Nanobody variants against UPF0235 protein SAE02_22440

The starting nanobody covers a surface of strands and loops near the N-terminus of UPF0235 protein SAE02_22440, from Alphaproteobacteria. The patch mixes nonpolar side chains with a lysine, an arginine and a glutamate.

Target sequence: MPFKPVADGVRIAVRLTPKASRNAIAGIASSGQGETVLKVMVTAVPEAGKANEALIKLLAKEWGIAKSSISLVAGATDRNKIVHVAGDAADLMARLSHGGVIRTDT

Starting nanobody, numbered sequentially rather than by an antibody scheme: QVQLVESGGGLVQAGGSLRLSCAASERISSFVDMGWFRQAPGKEREFVAAIVLALGYTDYADSVKGRFTISRDNNKNTISLQMNSLKPEDTAVYYCAAAKEDVFFYRASYFDHWGQGTQVTVSS

Backbone model:
């Protein structure tokens, strides 16, 4: 799962491809040993800040959330990134996941 | 200094069950992630199960999904691993691990504190 809940939102592992033919979420790929990444393409150039800004804009649009709730927590100069989405973790996990999250009961 | 102590290991026949426990020397709420790793002879230490302590969110290695259940008990200051339908391939030393910061990928190098391990042996 490329998504992990944290106390104040969700963390997402992203593989960003800049200078692509289109802006799109391209799917989920394996990175080994049960680790997965969300593949994302942006048309923006890979120069500092431009591809990252395009990534945030695309995710905000695709998930229907405010750009201000999305930030990079790792990989600002790397194509492999960890993204943080602030908000209610359970609600965000439900919206981002295809039901693979094991529900915790009281 | 954080100490983690595993218990509950032993010898069991294939198809059997064991419950591992890990006691922490400080409140487990001081950690962000806790989990279980295992290491068979000649193999690298591998992820088994983890829990995000604030949320109770759990995750599992594919090889143990549906058979193993990680749980926490804040009052007893422990985490546990219920292991059902055990197979000879589950034979390993099982380690409790804890991290004080968010761990996105469940790699052994991201966990700061480790127990000494408890042996689990599954006979055919």
């Amino acid at each position: 799962m490329p998504f992990k809940p944290v106390a104040d939102g969700v963390r997402i592992a992203v593989r960003l491809t800049p200078k692509a033919s289109r802006n799109a979420i391209a799917g989920i790929a394996s990175s080994g040993q049960g680790e997965t990444v969300l593949k994302v393409m942006v048309t923006a150039v890979p120069e500092a800040g431009k591809a990252n800004e395009a990534l945030i804009k695309l995710l905000a649009k695709e998930w229907g959330i405010a750009k201000s709730s999305i930030s990079l927590v790792a990989g600002a100069t790397d194509r492999n990134k960890i993204v943080h989405v602030a908000g209610d973790a359970a609600d965000l996990m439900a919206r981002l996941s295809h039901g693979g999250v094991i529900r915790t009961d009281t | 200094q954080v100490q983690l102590v595993e218990s509950g290991g032993g010898l069991v026949q294939a198809g059997g069950s064991l419950r591992l426990s890990c006691a922490a020397s400080e409140r487990i709420s001081s950690f962000v992630d806790m989990g279980w790793f295992r290491q068979a002879p000649g193999k690298e230490r591998e992820f088994v199960a983890a829990i995000v302590l604030a949320l109770g969110y759990t995750d599992y290695a594919d090889s143990v999904k549906g058979r193993f259940t990680i749980s926490r008990d804040n009052n007893k200051n422990t985490i546990s691993l219920q292991m059902n339908s055990l197979k000879p391939e589950d034979t390993a030393v099982y380690y409790c691990a804890a991290a004080k910061e968010d761990v996105f990928f469940y790699r052994a190098s991201y966990f700061d504190h480790w127990g000494q391990g408890t042996q689990v042996t599954v006979s055919s």

The binder's Asp33, Asp102 and Arg107 form salt bridges with target Lys4, Arg11 and Glu35, respectively, while CDR2 and CDR3 supply the nonpolar packing. All structures and outcomes here are computed predictions, and none has been checked by experiment. Each variant is made from the incumbent, the best design so far, and compared with it.

1. Changing leucine 55 to methionine, aspartate 102 to tyrosine and phenylalanine 104 to isoleucine is predicted to be strongly deleterious. In the incumbent, Leu55 rests on target Pro5 and Val6, Asp102 pairs with target Arg11, and Phe104 covers a patch that includes target Pro2, Ala13 and Ile82. The variant has no reliable pose, so the lost charge cannot be separated from the altered packing.

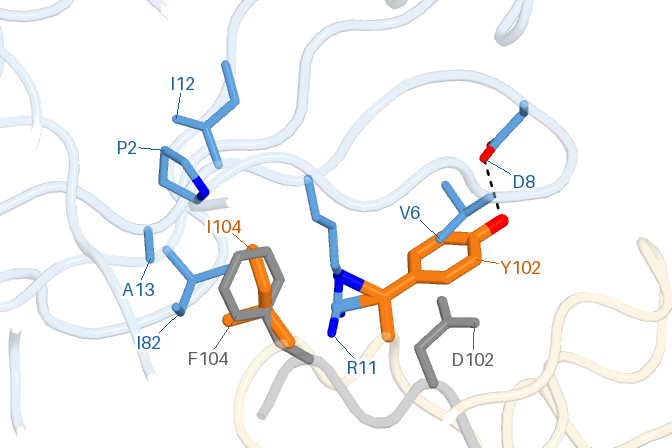
Phenylalanine 104 to isoleucine and aspartate 102 to tyrosine, with old side chains gray, new ones orange and target residues, including Val6, Arg11 and Ile82, blue. Dashes in these pictures mark polar contacts in a single prediction; the text counts only contacts that most of the models share.

2. Tyrosine 110 to tryptophan, alone, is predicted to be deleterious. This CDR3 tyrosine has no persistent contact with the target, and with the larger ring the binder cannot be placed with confidence. The contacts do not explain the loss.

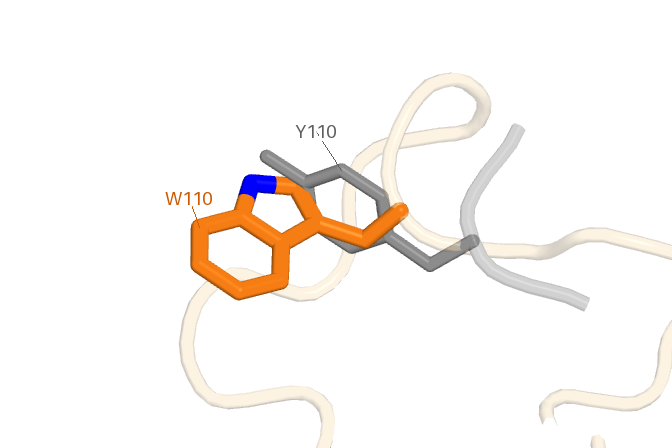
Tyrosine 110 to tryptophan, with no target residue near enough to draw.

3. A strongly deleterious effect is predicted for tyrosine 57 to methionine, threonine 58 to isoleucine and aspartate 102 to tyrosine. In CDR2, Tyr57 lies against target Pro5 and Met93, while its neighbour Thr58 makes no lasting contact. The variant's placement is uncertain; losing either that ring or the salt bridge to target Arg11 could be responsible.

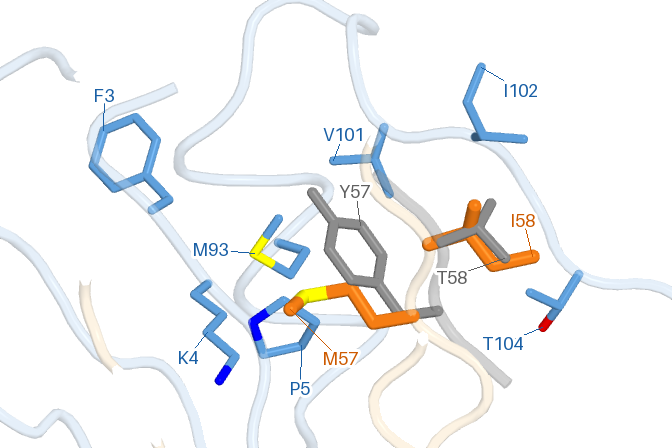
Tyrosine 57 to methionine and threonine 58 to isoleucine, overlaid on the incumbent's pose near target Phe3, Pro5 and Met93.

4. Valine 52 to isoleucine with phenylalanine 104 to aspartate is predicted to be strongly deleterious. The binder's Val52 only grazes target Lys4 and Pro5, whereas its Phe104 is central to the interface. No dependable pose emerges, but a carboxylate would plausibly be costly to bury against target Ala13 and Ile82.

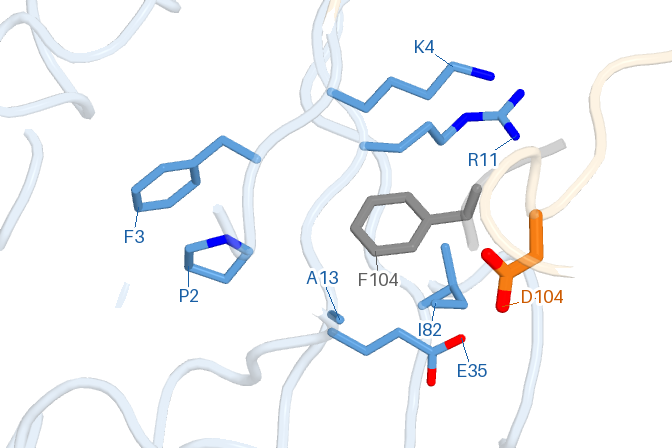
Phenylalanine 104 to aspartate, overlaid on the incumbent's pose near target Lys4, Ala13 and Ile82.

5. Together, leucine 55 to valine and arginine 107 to glutamine are predicted to be deleterious. The shorter valine keeps target Pro5 but loses Val6, and glutamine merely brushes target Glu35 where arginine forms a salt bridge. Elsewhere, binder Ala54 and Asp102 gain packing on target Ala7 and Arg11, while binder Phe105 and Tyr106 lose theirs on Ala13 and Lys4. The losses appear to outweigh the gains.

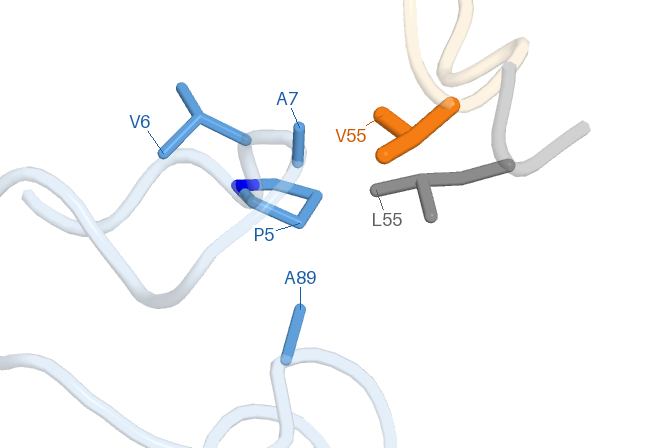
Leucine 55 to valine beside target Pro5, Val6, Ala7 and Ala89.

6. The variant combining aspartate 102 to proline, phenylalanine 104 to tyrosine and phenylalanine 105 to lysine is predicted to be strongly deleterious. It removes the acid paired with target Arg11 and the Phe105 ring that lies on target Ala13 and Glu35. Proline may also constrain CDR3, although there is no trustworthy pose to confirm this.

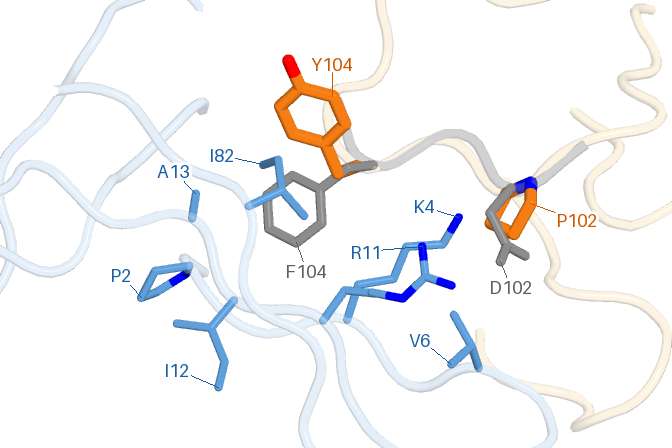
Phenylalanine 104 to tyrosine and aspartate 102 to proline, overlaid on the incumbent's pose near target Val6, Arg11 and Ala13.

7. By itself, phenylalanine 105 to lysine is predicted to be strongly deleterious. Lysine might seem a good partner for target Glu35, but the complex no longer settles into a clear arrangement. The ring's packing against target Ala13 and Glu35 probably matters more than a possible charge pair, and this edit could suffice to explain variant 6.

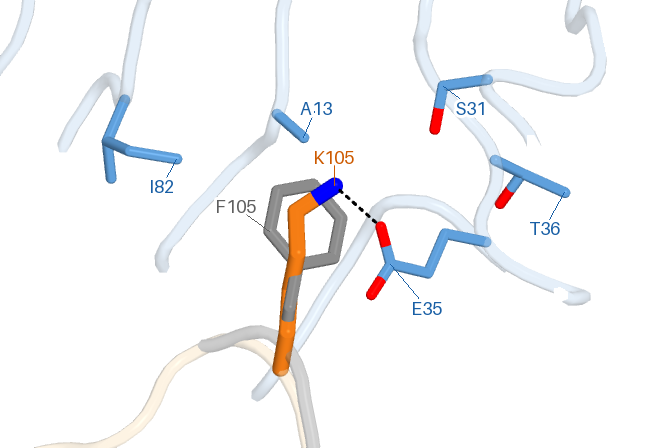
Phenylalanine 105 to lysine near target Ala13, Glu35 and Ile82.

8. For leucine 55 to tryptophan, the predicted effect is deleterious. Leucine sits on target Pro5 and Val6, while the tryptophan variant has no well-defined placement. Both residues are hydrophobic, so the size or shape of the fused rings may be the difficulty.

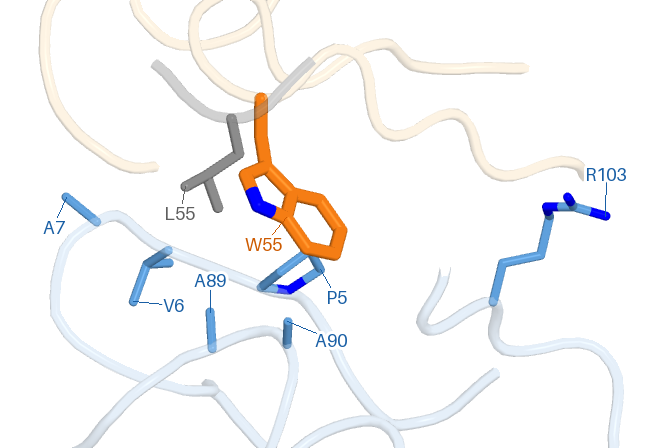
Leucine 55 to tryptophan beside target Pro5, Val6, Ala7 and Ala89.

9. Aspartate 102 to glutamate, phenylalanine 104 to aspartate and phenylalanine 105 to asparagine are jointly predicted to be strongly deleterious. The charge facing target Arg11 survives, but both rings around target Ala13 give way to small polar groups. The pose is unresolved, perhaps because CDR3 has too little nonpolar surface left.

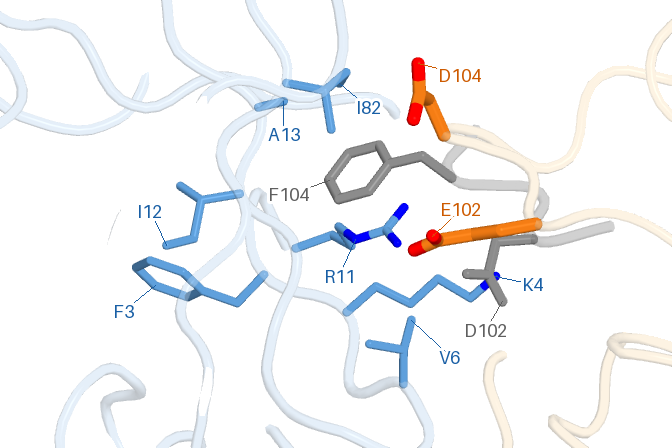
Phenylalanine 104 to aspartate and aspartate 102 to glutamate, overlaid on the incumbent's pose near target Val6, Arg11 and Ile82.

10. Pairing tyrosine 57 to phenylalanine with phenylalanine 104 to asparagine is predicted to be strongly deleterious. The first edit removes only a hydroxyl from the ring on target Pro5 and Met93. The second puts an amide in place of the ring on target Ala13 and Ile82. That is the larger chemical change, but without a credible pose the blame stays open.

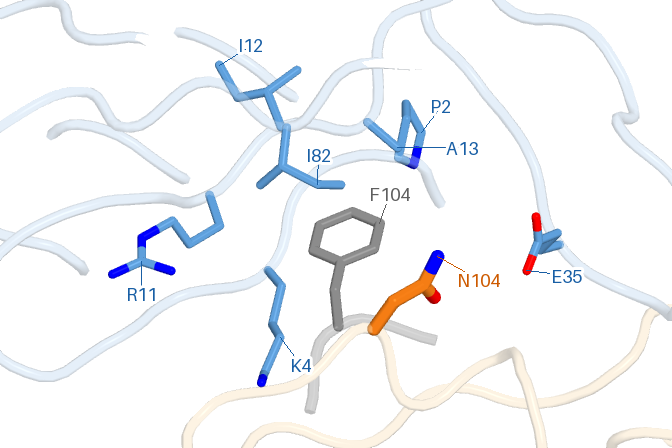
Phenylalanine 104 to asparagine near target Pro2, Arg11, Ala13 and Ile82.

11. Leucine 55 to asparagine with tyrosine 106 to valine is predicted to be strongly deleterious. In the incumbent, Leu55 covers target Pro5 and Val6, and Tyr106 lies against target Lys4. The variant cannot be positioned reliably; one edit adds polarity and the other shortens reach, so both may cost packing.

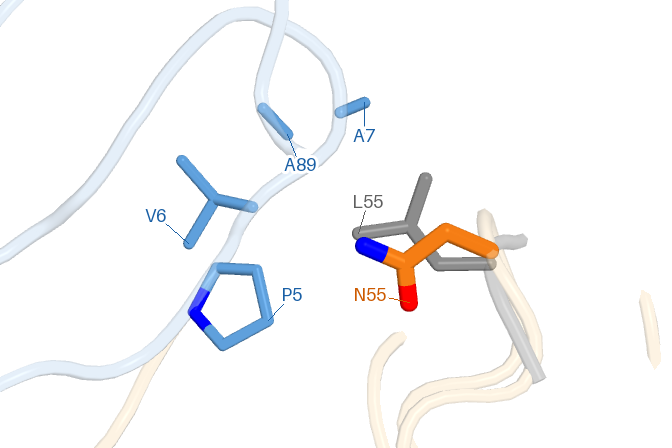
Leucine 55 to asparagine, overlaid on the incumbent's pose near target Pro5, Val6 and Ala7.

12. Changing leucine 55 to phenylalanine, phenylalanine 104 to glycine and arginine 107 to tyrosine is predicted to be beneficial, and this variant becomes the incumbent. Its Phe55 keeps target Pro5 and Val6 and also reaches Ala7 and Ala89, a nonpolar patch suited to a flat ring. Gly104 gives up side-chain packing but makes a backbone hydrogen bond to target Lys4, as binder Val103 loses its own. Tyr107 leans on target Glu35 without a salt bridge. The pose shifts, bringing framework Glu46 and Phe47 onto target Gln33 and Gly34, with a backbone hydrogen bond between Phe47 and Gln33. The binder's Phe105 leaves target Glu35 and takes over much of the patch that Phe104 vacates. Glycine may permit a rearrangement that the other replacements at 104 do not, but no edit can be credited alone.

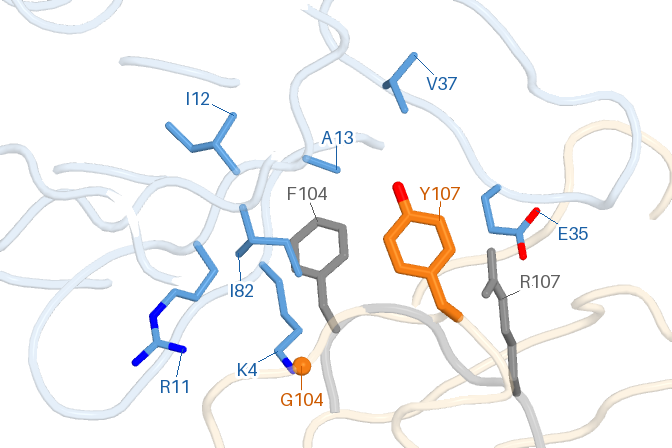
Phenylalanine 104 to glycine and arginine 107 to tyrosine near target Lys4, Ala13, Glu35 and Ile82.

13. Valine 52 to isoleucine is predicted to be deleterious. Either side chain rests against target Lys4 from CDR2, so the contacts offer no explanation for the cost of the extra carbon.

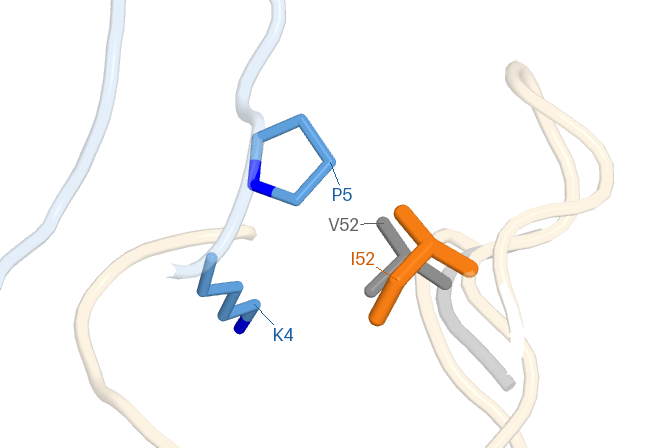
Valine 52 to isoleucine beside target Lys4 and Pro5.

14. With phenylalanine 105 to leucine, tyrosine 107 to arginine and tyrosine 110 to glutamate, the predicted effect is strongly deleterious. The incumbent's Phe105 spans target Pro2 to Lys4 and Arg11 to Ala13, its Tyr107 meets target Glu35, and its Tyr110 skims target Ala74 and Ile82. No firm pose is found. Leucine may fill the central patch poorly, or glutamate may be unsuited to its nonpolar neighbours.

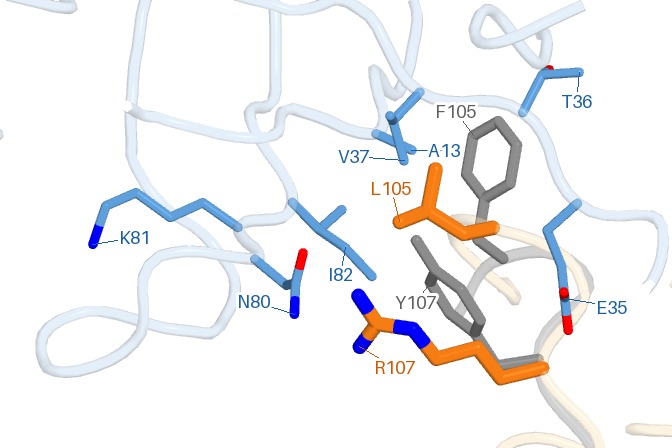
Phenylalanine 105 to leucine and tyrosine 107 to arginine, overlaid on the incumbent's pose near target Ala13, Glu35 and Ile82.

15. Alanine 54 to arginine is predicted to be beneficial and is carried forward. Alanine makes no stable contact from this CDR2 position, whereas arginine lies against target Ala7. No salt bridge appears, which suggests that the gain comes from the longer side chain's reach.

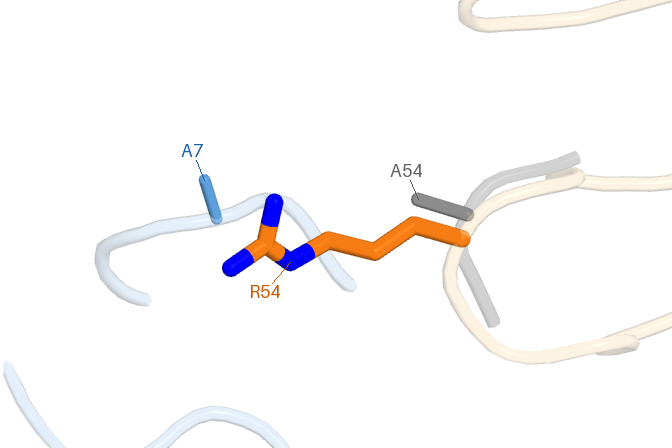
Alanine 54 to arginine beside target Ala7.

16. Together, tyrosine 107 to arginine and tyrosine 110 to tryptophan are predicted to be beneficial, and both are kept. Tyr107 touches target Glu35 and Ile82; arginine concentrates on Glu35, with packing, a salt bridge and a backbone hydrogen bond. Trp110 settles against target Ala74, which tyrosine hardly reaches. Binder Tyr106 gains a backbone hydrogen bond to Glu35, and binder Asp102 trades its salt bridge with target Arg11 for a hydrogen bond to the Ala7 backbone. Some packing on target Met1 and Glu35 is lost elsewhere. The contrast with variant 2 suggests that tryptophan needs the shifted pose, although arginine could account for the gain.

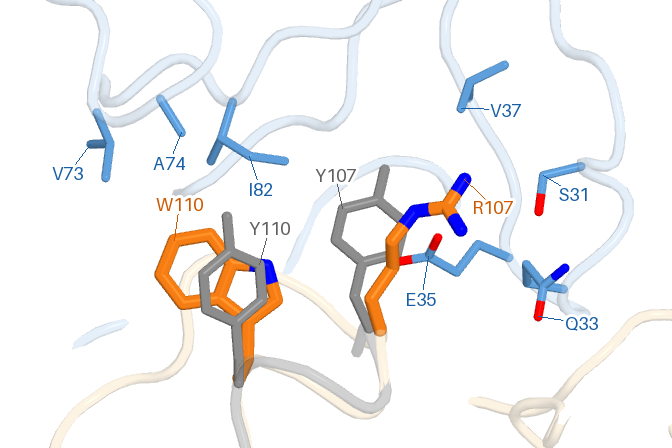
Tyrosine 107 to arginine and tyrosine 110 to tryptophan near target Glu35, Ala74 and Ile82.

Variant 16 is the best design overall, with a confidently modelled interface and a large predicted improvement over the start. It carries Arg54, Phe55, Gly104 and Trp110, with position 107 back at its original arginine.

Final sequence: QVQLVESGGGLVQAGGSLRLSCAASERISSFVDMGWFRQAPGKEREFVAAIVLRFGYTDYADSVKGRFTISRDNNKNTISLQMNSLKPEDTAVYYCAAAKEDVGFYRASWFDHWGQGTQVTVSS

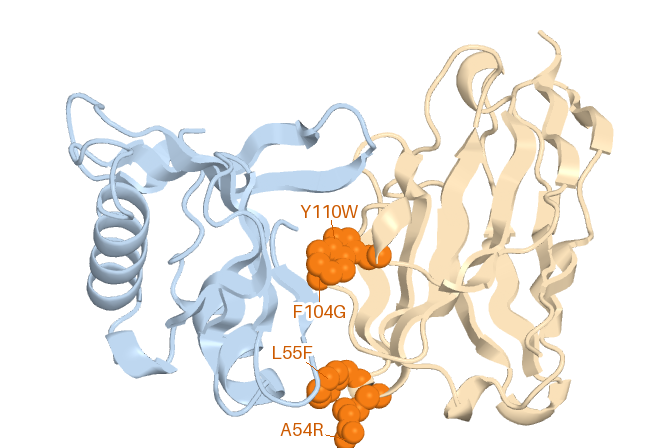
The whole final complex, with the target pale blue, the binder pale orange and side chains that differ from the start as orange spheres.

The predictions favor a central phenylalanine on the patch around target Pro2, Lys4, Arg11, Ala13 and Ile82, supplied by binder position 105 when 104 is glycine. In CDR2 they favor valine at 52, a long side chain at 54 reaching target Ala7, and single aromatic rings at 55 and 57 around target Pro5. The best model also pairs binder Asp33 with target Lys4 and binder Arg107 with target Glu35, keeps binder Asp102, and sets the framework against target Gln33 and Gly34. Tryptophan at 110 reaches target Ala74 in this pose but is disfavored in the starting design.

The clearest choices to avoid, each tested alone, are lysine at 105, tryptophan at 55 and isoleucine at 52. Polar residues at 104 and replacements for Asp102 also fare poorly in the predictions, though they are only seen alongside other edits.